# Shaping a nanobody against the PhiH1 repressor

Let us begin with a glutamate. It sat on a loop of our target, the PhiH1 repressor from Halobacteriales, next to strands rich in valine, and the starting nanobody held it by both side chain and backbone. Every structure here, like every gain, loss or tie, was estimated by computation rather than measured.

The target sequence: MRHSASWQNLWDDRILEIASLDDDGVVSVGDLSNHDLIRTSRSTVSRRCKKLAEHGLFRRVAEGVYVITDEGRGYLEGEYDVDQGIWLDQNQAEDGPTGPDAGTEEANGA

The starting nanobody, numbered sequentially rather than by an antibody scheme: QVQLQESGGGLVQAGGSLRLSCAASGSISEDAPMGWYRQAPGKQREFVAISLEGISAEAGSVKGRFTISRDNAKNTVYLQMNSLEPEDTAVYYCNVLEDDVYYWGQGTQVTVSA

Backbone model:
Amino acid sequence: MRHSASWQNLWDDRILEIASLDDDGVVSVGDLSNHDLIRTSRSTVSRRCKKLAEHGLFRRVAEGVYVITDEGRGYLEGEYDVDQGIWLDQNQAEDGPTGPDAGTEEANGA
Amino acid sequence: QVQLQESGGGLVQAGGSLRLSCAASGSISEDAPMGWYRQAPGKQREFVAISLEGISAEAGSVKGRFTISRDNAKNTVYLQMNSLEPEDTAVYYCNVLEDDVYYWGQGTQVTVSA
């Protein structure tokens, strides 16, 4: 189950899905704007891609060109909570901190 | 400082081929994204192709006709353009992203006559 954030709009999941199906995870704003499943303006597509990159689901690699991140794929599979910025399955280890929160960056991030 | 020099543009008939080259002077990382954009008169600049380490991608409008390749020993990226159409007429710009700075070439004119 995907854990959507309040900042998302209806095109975001379709954009991420299209990117995830590319062999290298690469999309461009131009190609997305011409995609059969994307029925909105090029300027809207551009804004959504920038928003996805701001939240770590895309990485911008050139003007108008993005690569889906591991976080973006995790979001699609219900494994990454983009609103909280955490991986859901990696924070529940049985041997987690029982005392002081040592190794905090490693223990909870990934 | 990075400077980019494009070459290989010109006039060609529809169905023809051209090969563009872009040589970077100065030091660039081998994994720095390098690519091609184009701008036709009265239109916005549009993505054509990108090369970054391990990945080559072309825009859907040119996929199957245009191929990007890269020679890191020469800091040069190439665009092989086959089956050219009048709609491909534009100024083609080389681009590199190095240390979060975009560098652009001056552009090379490609004109495809019917």
């Amino acid at each position: 189950m995907r854990h959507s954030a309040s900042w998302q709009n209806l095109w975001d999941d379709r954009i991420l899905e299209i990117a995830s199906l590319d062999d290298d995870g690469v999309v461009s704003v131009g190609d997305l704007s011409n995609h059969d499943l994307i029925r909105t303006s090029r300027s809207t597509v551009s804004r959504r891609c920038k928003k996805l990159a701001e939240h770590g689901l895309f990485r911008r690699v050139a003007e108008g060109v993005y690569v889906i991140t591991d976080e973006g794929r995790g979001y699609l599979e219900g494994e990454y909570d983009v609103d909280q910025g955490i991986w859901l399955d990696q924070n529940q280890a049985e041997d987690g901190p029982t005392g002081p929160d040592a190794g905090t960056e490693e223990a909870n991030g990934a | 400082q990075v400077q980019l020099q494009e070459s290989g543009g010109g006039l060609v008939q529809a169905g023809g081929s051209l090969r563009l080259s872009c040589a970077a002077s100065g030091s660039i990382s081998e994994d720095a994204p390098m690519g091609w954009y184009r701008q036709a008169p009265g239109k916005q600049r549009e993505f054509v192709a990108i090369s970054l380490e391990g990945i080559s991608a072309e825009a859907g409008s040119v996929k199957g006709r245009f191929t990007i390749s890269r020679d890191n020993a020469k800091n040069t990226v190439y665009l092989q353009m086959n089956s050219l159409e009048p709609e491909d007429t534009a100024v083609y710009y080389c681009n590199v992203l190095e240390d979060d700075v975009y560098y652009w070439g001056q552009g090379t004119q490609v004109t495809v006559s019917a």

That glutamate was the target's E63. From the nanobody's framework, R45 formed a salt bridge with it, and Y37 lay against it and hydrogen-bonded to its backbone. Framework F47 covered the target's S28 and V65, while the backbone of G60 hydrogen-bonded to the target's D31. CDR2 and CDR3 supplied further contacts.

Each variant was built on the best design so far, the incumbent, and compared with it. All swaps were in the nanobody.

## 1. I50S/L97E

I50 in CDR2 rested against the target's V61, which L97 in CDR3 only grazed. With both swaps, the modelled interface deteriorated sharply, and no reliable pose emerged. Putting polar groups beside a valine probably removed hydrophobic cover, though either swap could have been responsible.

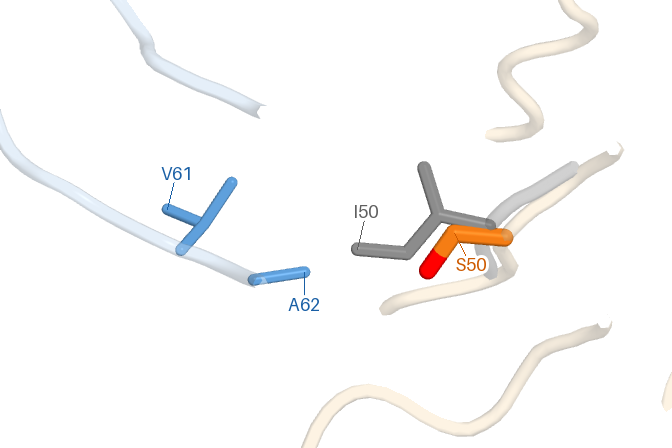
I50S laid onto the earlier design's pose near V61 and A62, with the old side chain gray, the new one orange and target residues blue. Only one of the repeated predictions is pictured each time, with dashes for its possible hydrogen bonds; the text goes by what most predictions agree on, which may be fewer bonds.

## 2. A59P/Y102F

A59 in CDR2 brushed the target's D31, and Y102 in CDR3 leaned on the target's A62. This variant was inferior by the score and could not be placed with confidence. Proline may have distorted the backbone next to G60's hydrogen bond, or the tyrosine hydroxyl may have mattered.

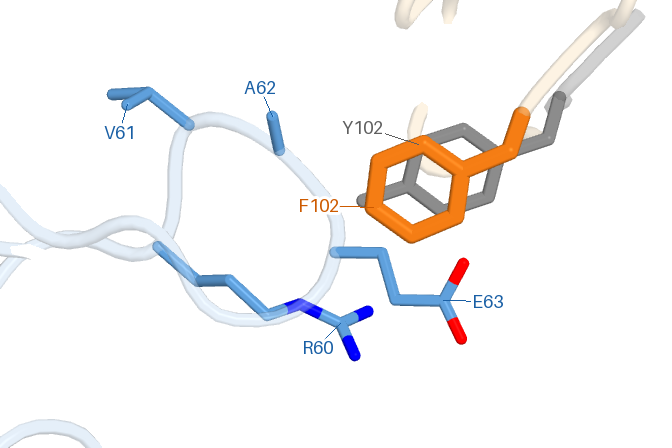
Y102F with the target's R60, V61, A62 and E63.

## 3. L52H/I55R

Both positions lay in CDR2, L52 against the target's V61 and I55 against its D24. The result was a predicted loss. An arginine near an aspartate sounds attractive, but the pose was too uncertain to show any pairing. Polar histidine may also have suited the valine poorly.

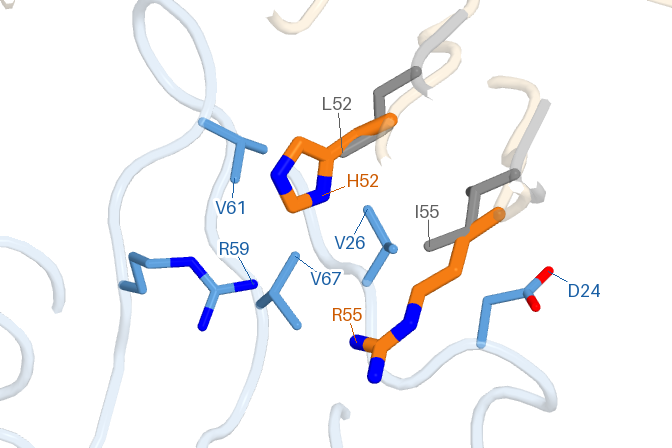
L52H/I55R with the target's D24, V26, R59, V61 and V67.

## 4. E53G/Y102D

E53 in CDR2 had no steady partner, while Y102 touched the target's A62. The modelled interface improved, and this variant became the incumbent. G53 made no lasting contact either, but D102 formed a salt bridge with the target's R60. That charge pair was the likeliest reason, although the glycine could have helped indirectly.

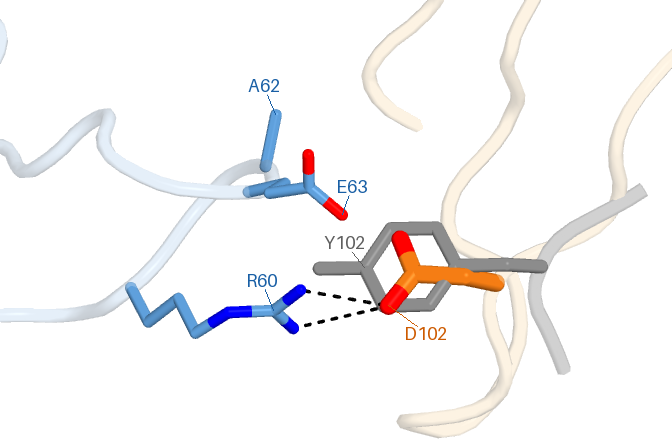
Y102D with the target's R60, A62 and E63.

## 5. S56Y/D102E

S56 in CDR2 skimmed the target's D24, and D102 held the new salt bridge. By the score, the variant was inferior. Y56 still only skimmed D24. E102 kept the bridge to R60 and added a hydrogen bond to the backbone of the target's E63, but also brought its negative charge close to that glutamate. Repulsion may have outweighed the added bond.

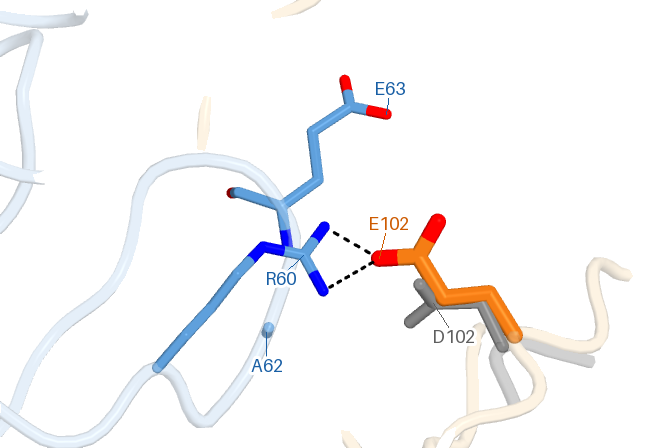
D102E with the target's R60, A62 and E63.

## 6. P33L/S56P

P33 in CDR1 sat against the target's V61, and S56 lay at the fringe near its D24. A large predicted loss followed, with no trustworthy pose. Removing one proline and introducing another changed the backbone constraints of both loops, which may have disturbed their fit.

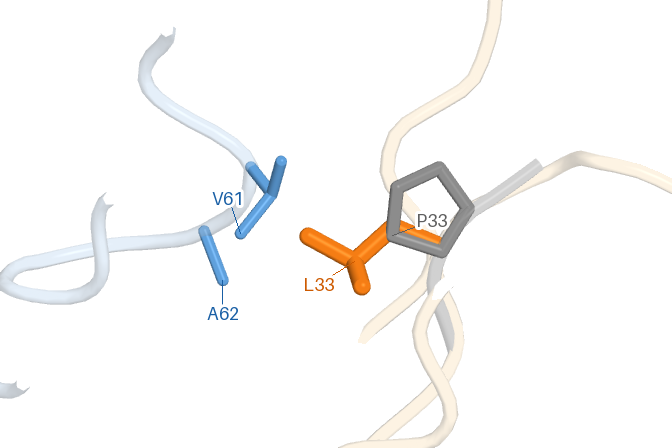
P33L laid onto the earlier design's pose, with the target's V61 and A62.

## 7. P33Y/D102V

Here the swaps replaced the proline against the target's V61 and the aspartate paired with its R60. The modelled interface deteriorated badly, and the nanobody's placement became uncertain. Valine could not supply a salt bridge, and tyrosine may have been too bulky for the proline's place.

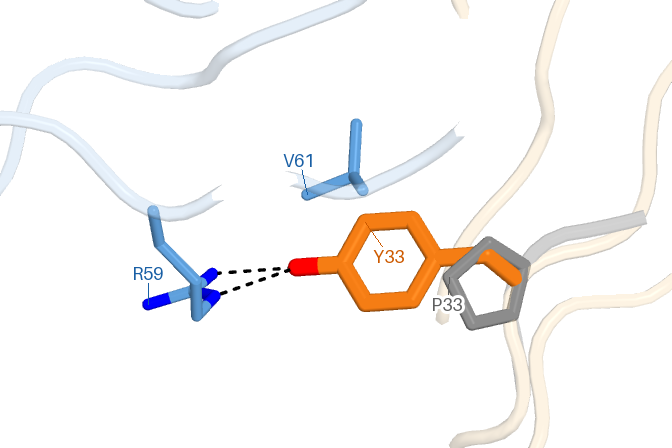
P33Y with the target's R59 and V61.

## 8. L52V/L97Y

In the incumbent, both leucines pressed against the target's V61. The variant proved far inferior by the score. V52 had no steady contact, and Y97 only brushed the target's R60 and V61. Valine was probably too short and tyrosine the wrong shape, so hydrophobic character alone seemed insufficient.

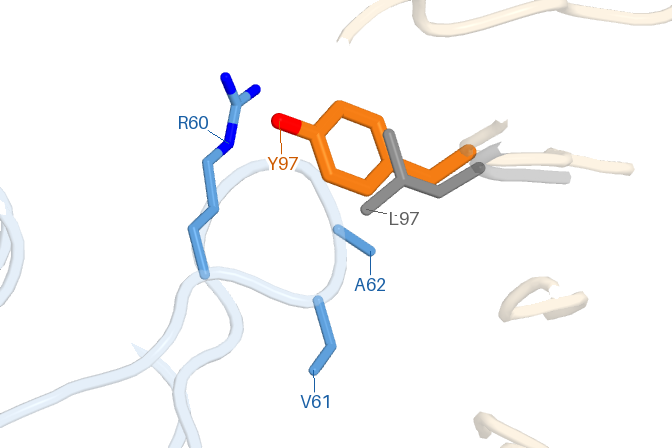
L97Y with the target's R60, V61 and A62.

## 9. S56N/E98I

S56 had only a glancing contact with the target's D24, and E98 in CDR3 had no steady one. The modelled interface was essentially unchanged, so the incumbent stayed. N56 still grazed D24 and I98 found no partner, as we might expect of peripheral positions.

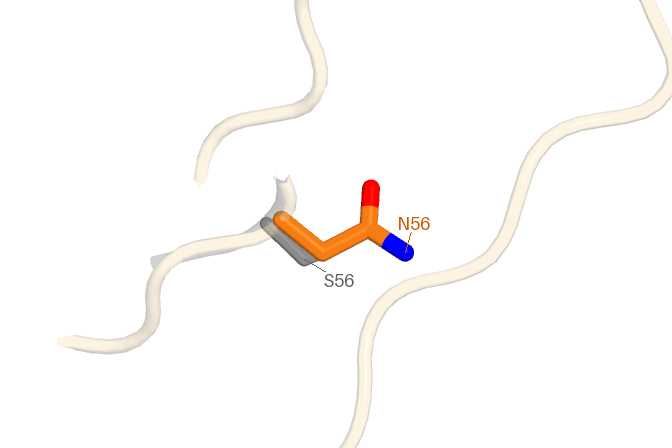
S56N, with no target residue close enough to be drawn.

## 10. I55L

This lone swap rearranged the branching of a side chain that lay against the target's D24. It brought a predicted loss. L55 touched the same aspartate, so the contacts did not explain the result. Perhaps isoleucine's branch near the backbone suited the loop better.

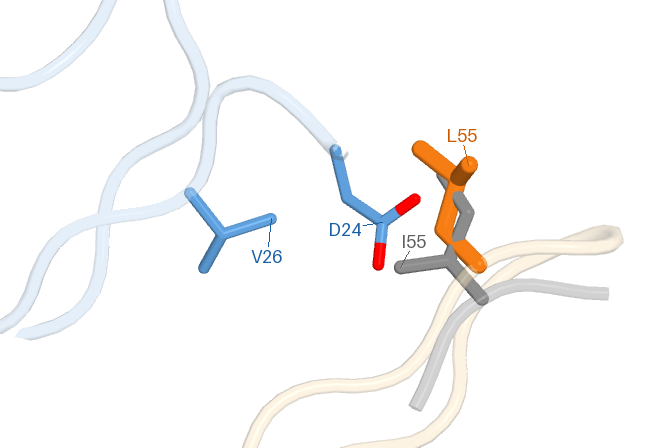
I55L with the target's D24 and V26.

## 11. L52P/L97I

We return to the leucines against the target's V61. With these swaps the modelled interface deteriorated steeply, and no dependable pose was found. Proline would have shortened the reach of position 52 and constrained CDR2, while isoleucine's different shape may have added to the cost.

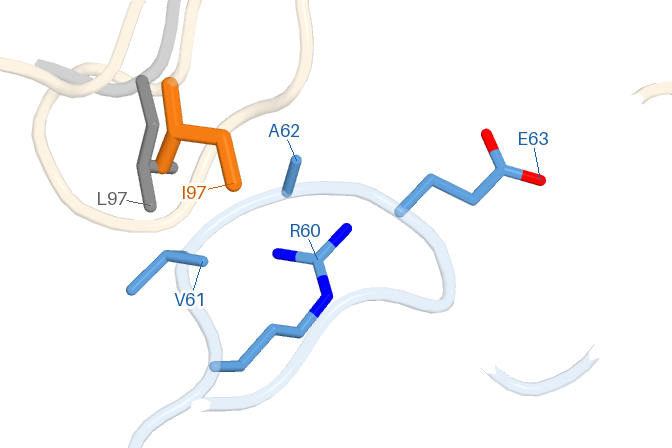
L97I with the target's R60, V61, A62 and E63.

## 12. A57S

A57 in CDR2 nestled against the target's V26. The serine variant was superior by the score and took over as incumbent. S57 touched the same valine, with no new bond to the target. The gain belonged to this swap alone, but its cause was unclear; the hydroxyl may have steadied the loop.

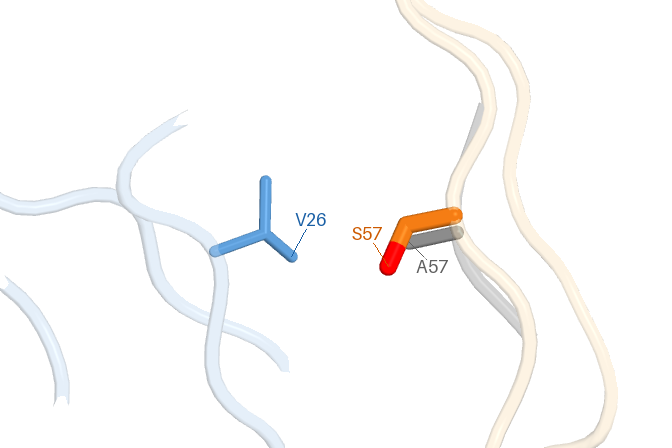
A57S with the target's V26.

## 13. P33A/L97W

P33 touched the target's V61, and L97 now lay across both R60 and V61. The predicted loss was large. A33 hardly reached V61, while W97 contacted V61 and A62 but no longer R60. Less cover on one side and extra bulk on the other probably spoiled the fit.

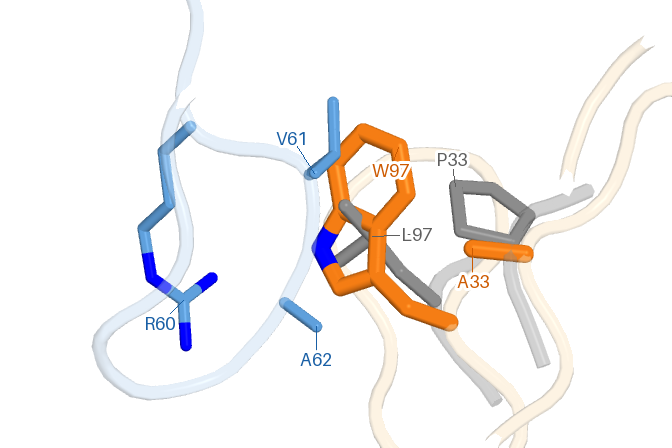
P33A/L97W with the target's R60, V61 and A62.

## 14. S56G/L97E

S56 grazed the target's D24, and L97 covered its R60 and V61. The modelled interface deteriorated. G56 made no steady contact, and although E97 formed a salt bridge with R60, it gave up V61. Elsewhere, I50 lost the target's V61 and S57 lost its V26. The new charge pair apparently could not repay the lost packing.

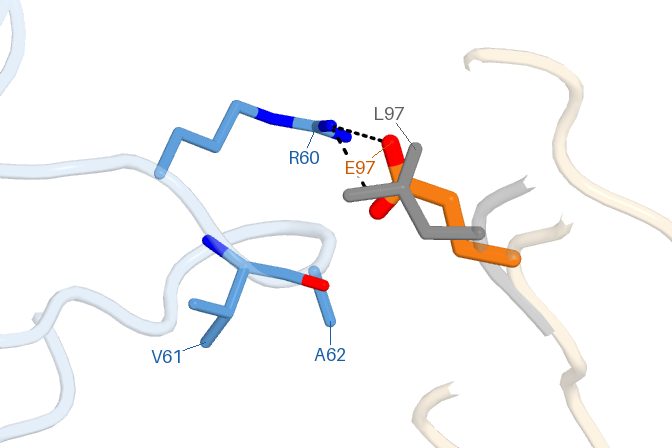
L97E with the target's R60, V61 and A62.

## 15. S57A/D102F

S57 rested on the target's V26, and D102 paired with its R60. This variant came out far inferior by the score. A57 kept V26, and F102 lay against R60 and A62, but the salt bridge was gone and L97 lost touch with R60. Undoing the helpful serine swap and removing the charge probably both contributed.

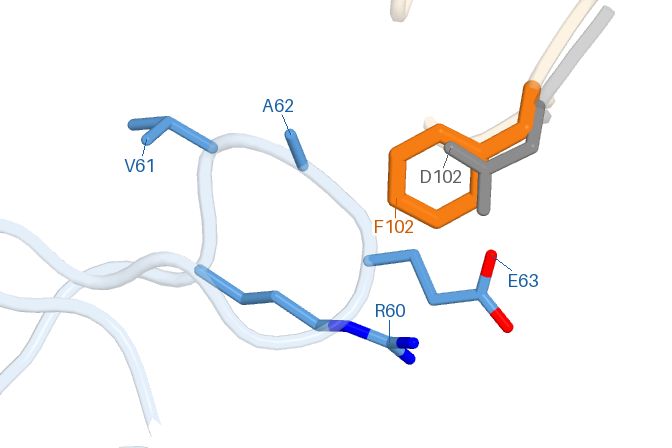
D102F with the target's R60, V61, A62 and E63.

## 16. L52F/G53E

L52 touched the target's V61, while G53 had no steady partner. The swaps produced a predicted gain and a new incumbent. F52 spread across the target's V26, V61 and V67, and E53 formed a salt bridge with its R59. The starting design had this glutamate without the bridge, so the ring may have helped position it, though the two swaps were not tested separately.

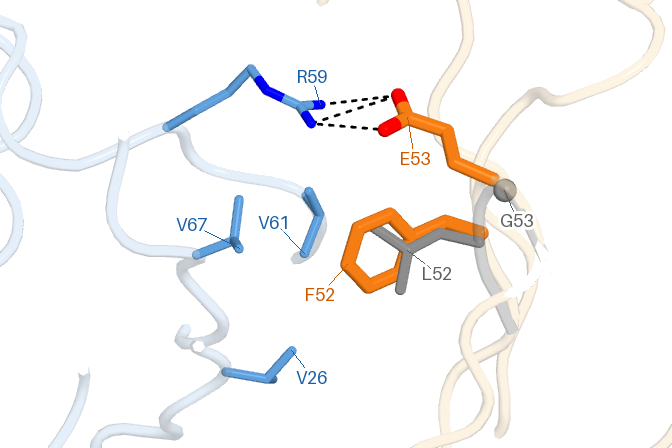
L52F/G53E with the target's V26, R59, V61 and V67.

## What this target wanted

Variant 16 was the best overall, far superior to the start by the score and with a confidently predicted interface. It carried L52F, A57S and Y102D, with position 53 back at glutamate.

The final sequence: QVQLQESGGGLVQAGGSLRLSCAASGSISEDAPMGWYRQAPGKQREFVAISFEGISSEAGSVKGRFTISRDNAKNTVYLQMNSLEPEDTAVYYCNVLEDDVDYWGQGTQVTVSA

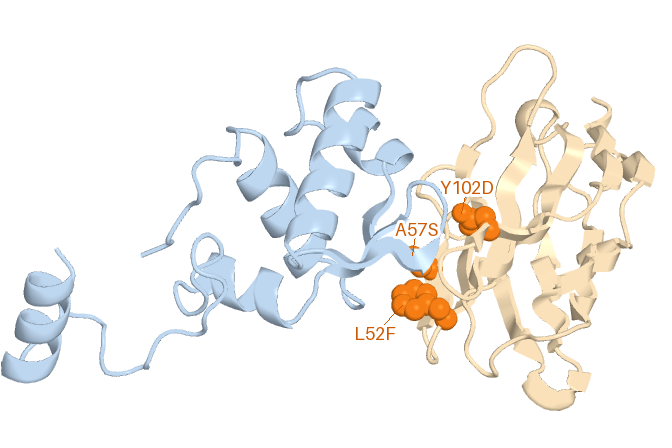
The final complex, with the target pale blue, the nanobody pale orange and side chains that differ from the start as orange spheres.

The predictions favored close hydrophobic cover of the target's V61 by the nanobody's P33, I50, F52 and L97, with the aromatic ring at 52 reaching the neighboring valines. Around that core they favored acids facing the target's arginines, E53 for R59 and the short D102 for R60. They also preferred isoleucine at 55 against D24 and serine at 57 against V26.

The framework, never varied, completed the interface: Y37, R45 and W104 met the target's E63, F47 covered S28 and V65, and G60 bonded to D31.

As for what to avoid, the predictions went against variants that shrank or added polarity to the side chains around V61, replaced P33 or L97, put proline into CDR2, or lengthened or neutralized the acid at 102. Most of those swaps came in pairs, so each individual warning remains an inference.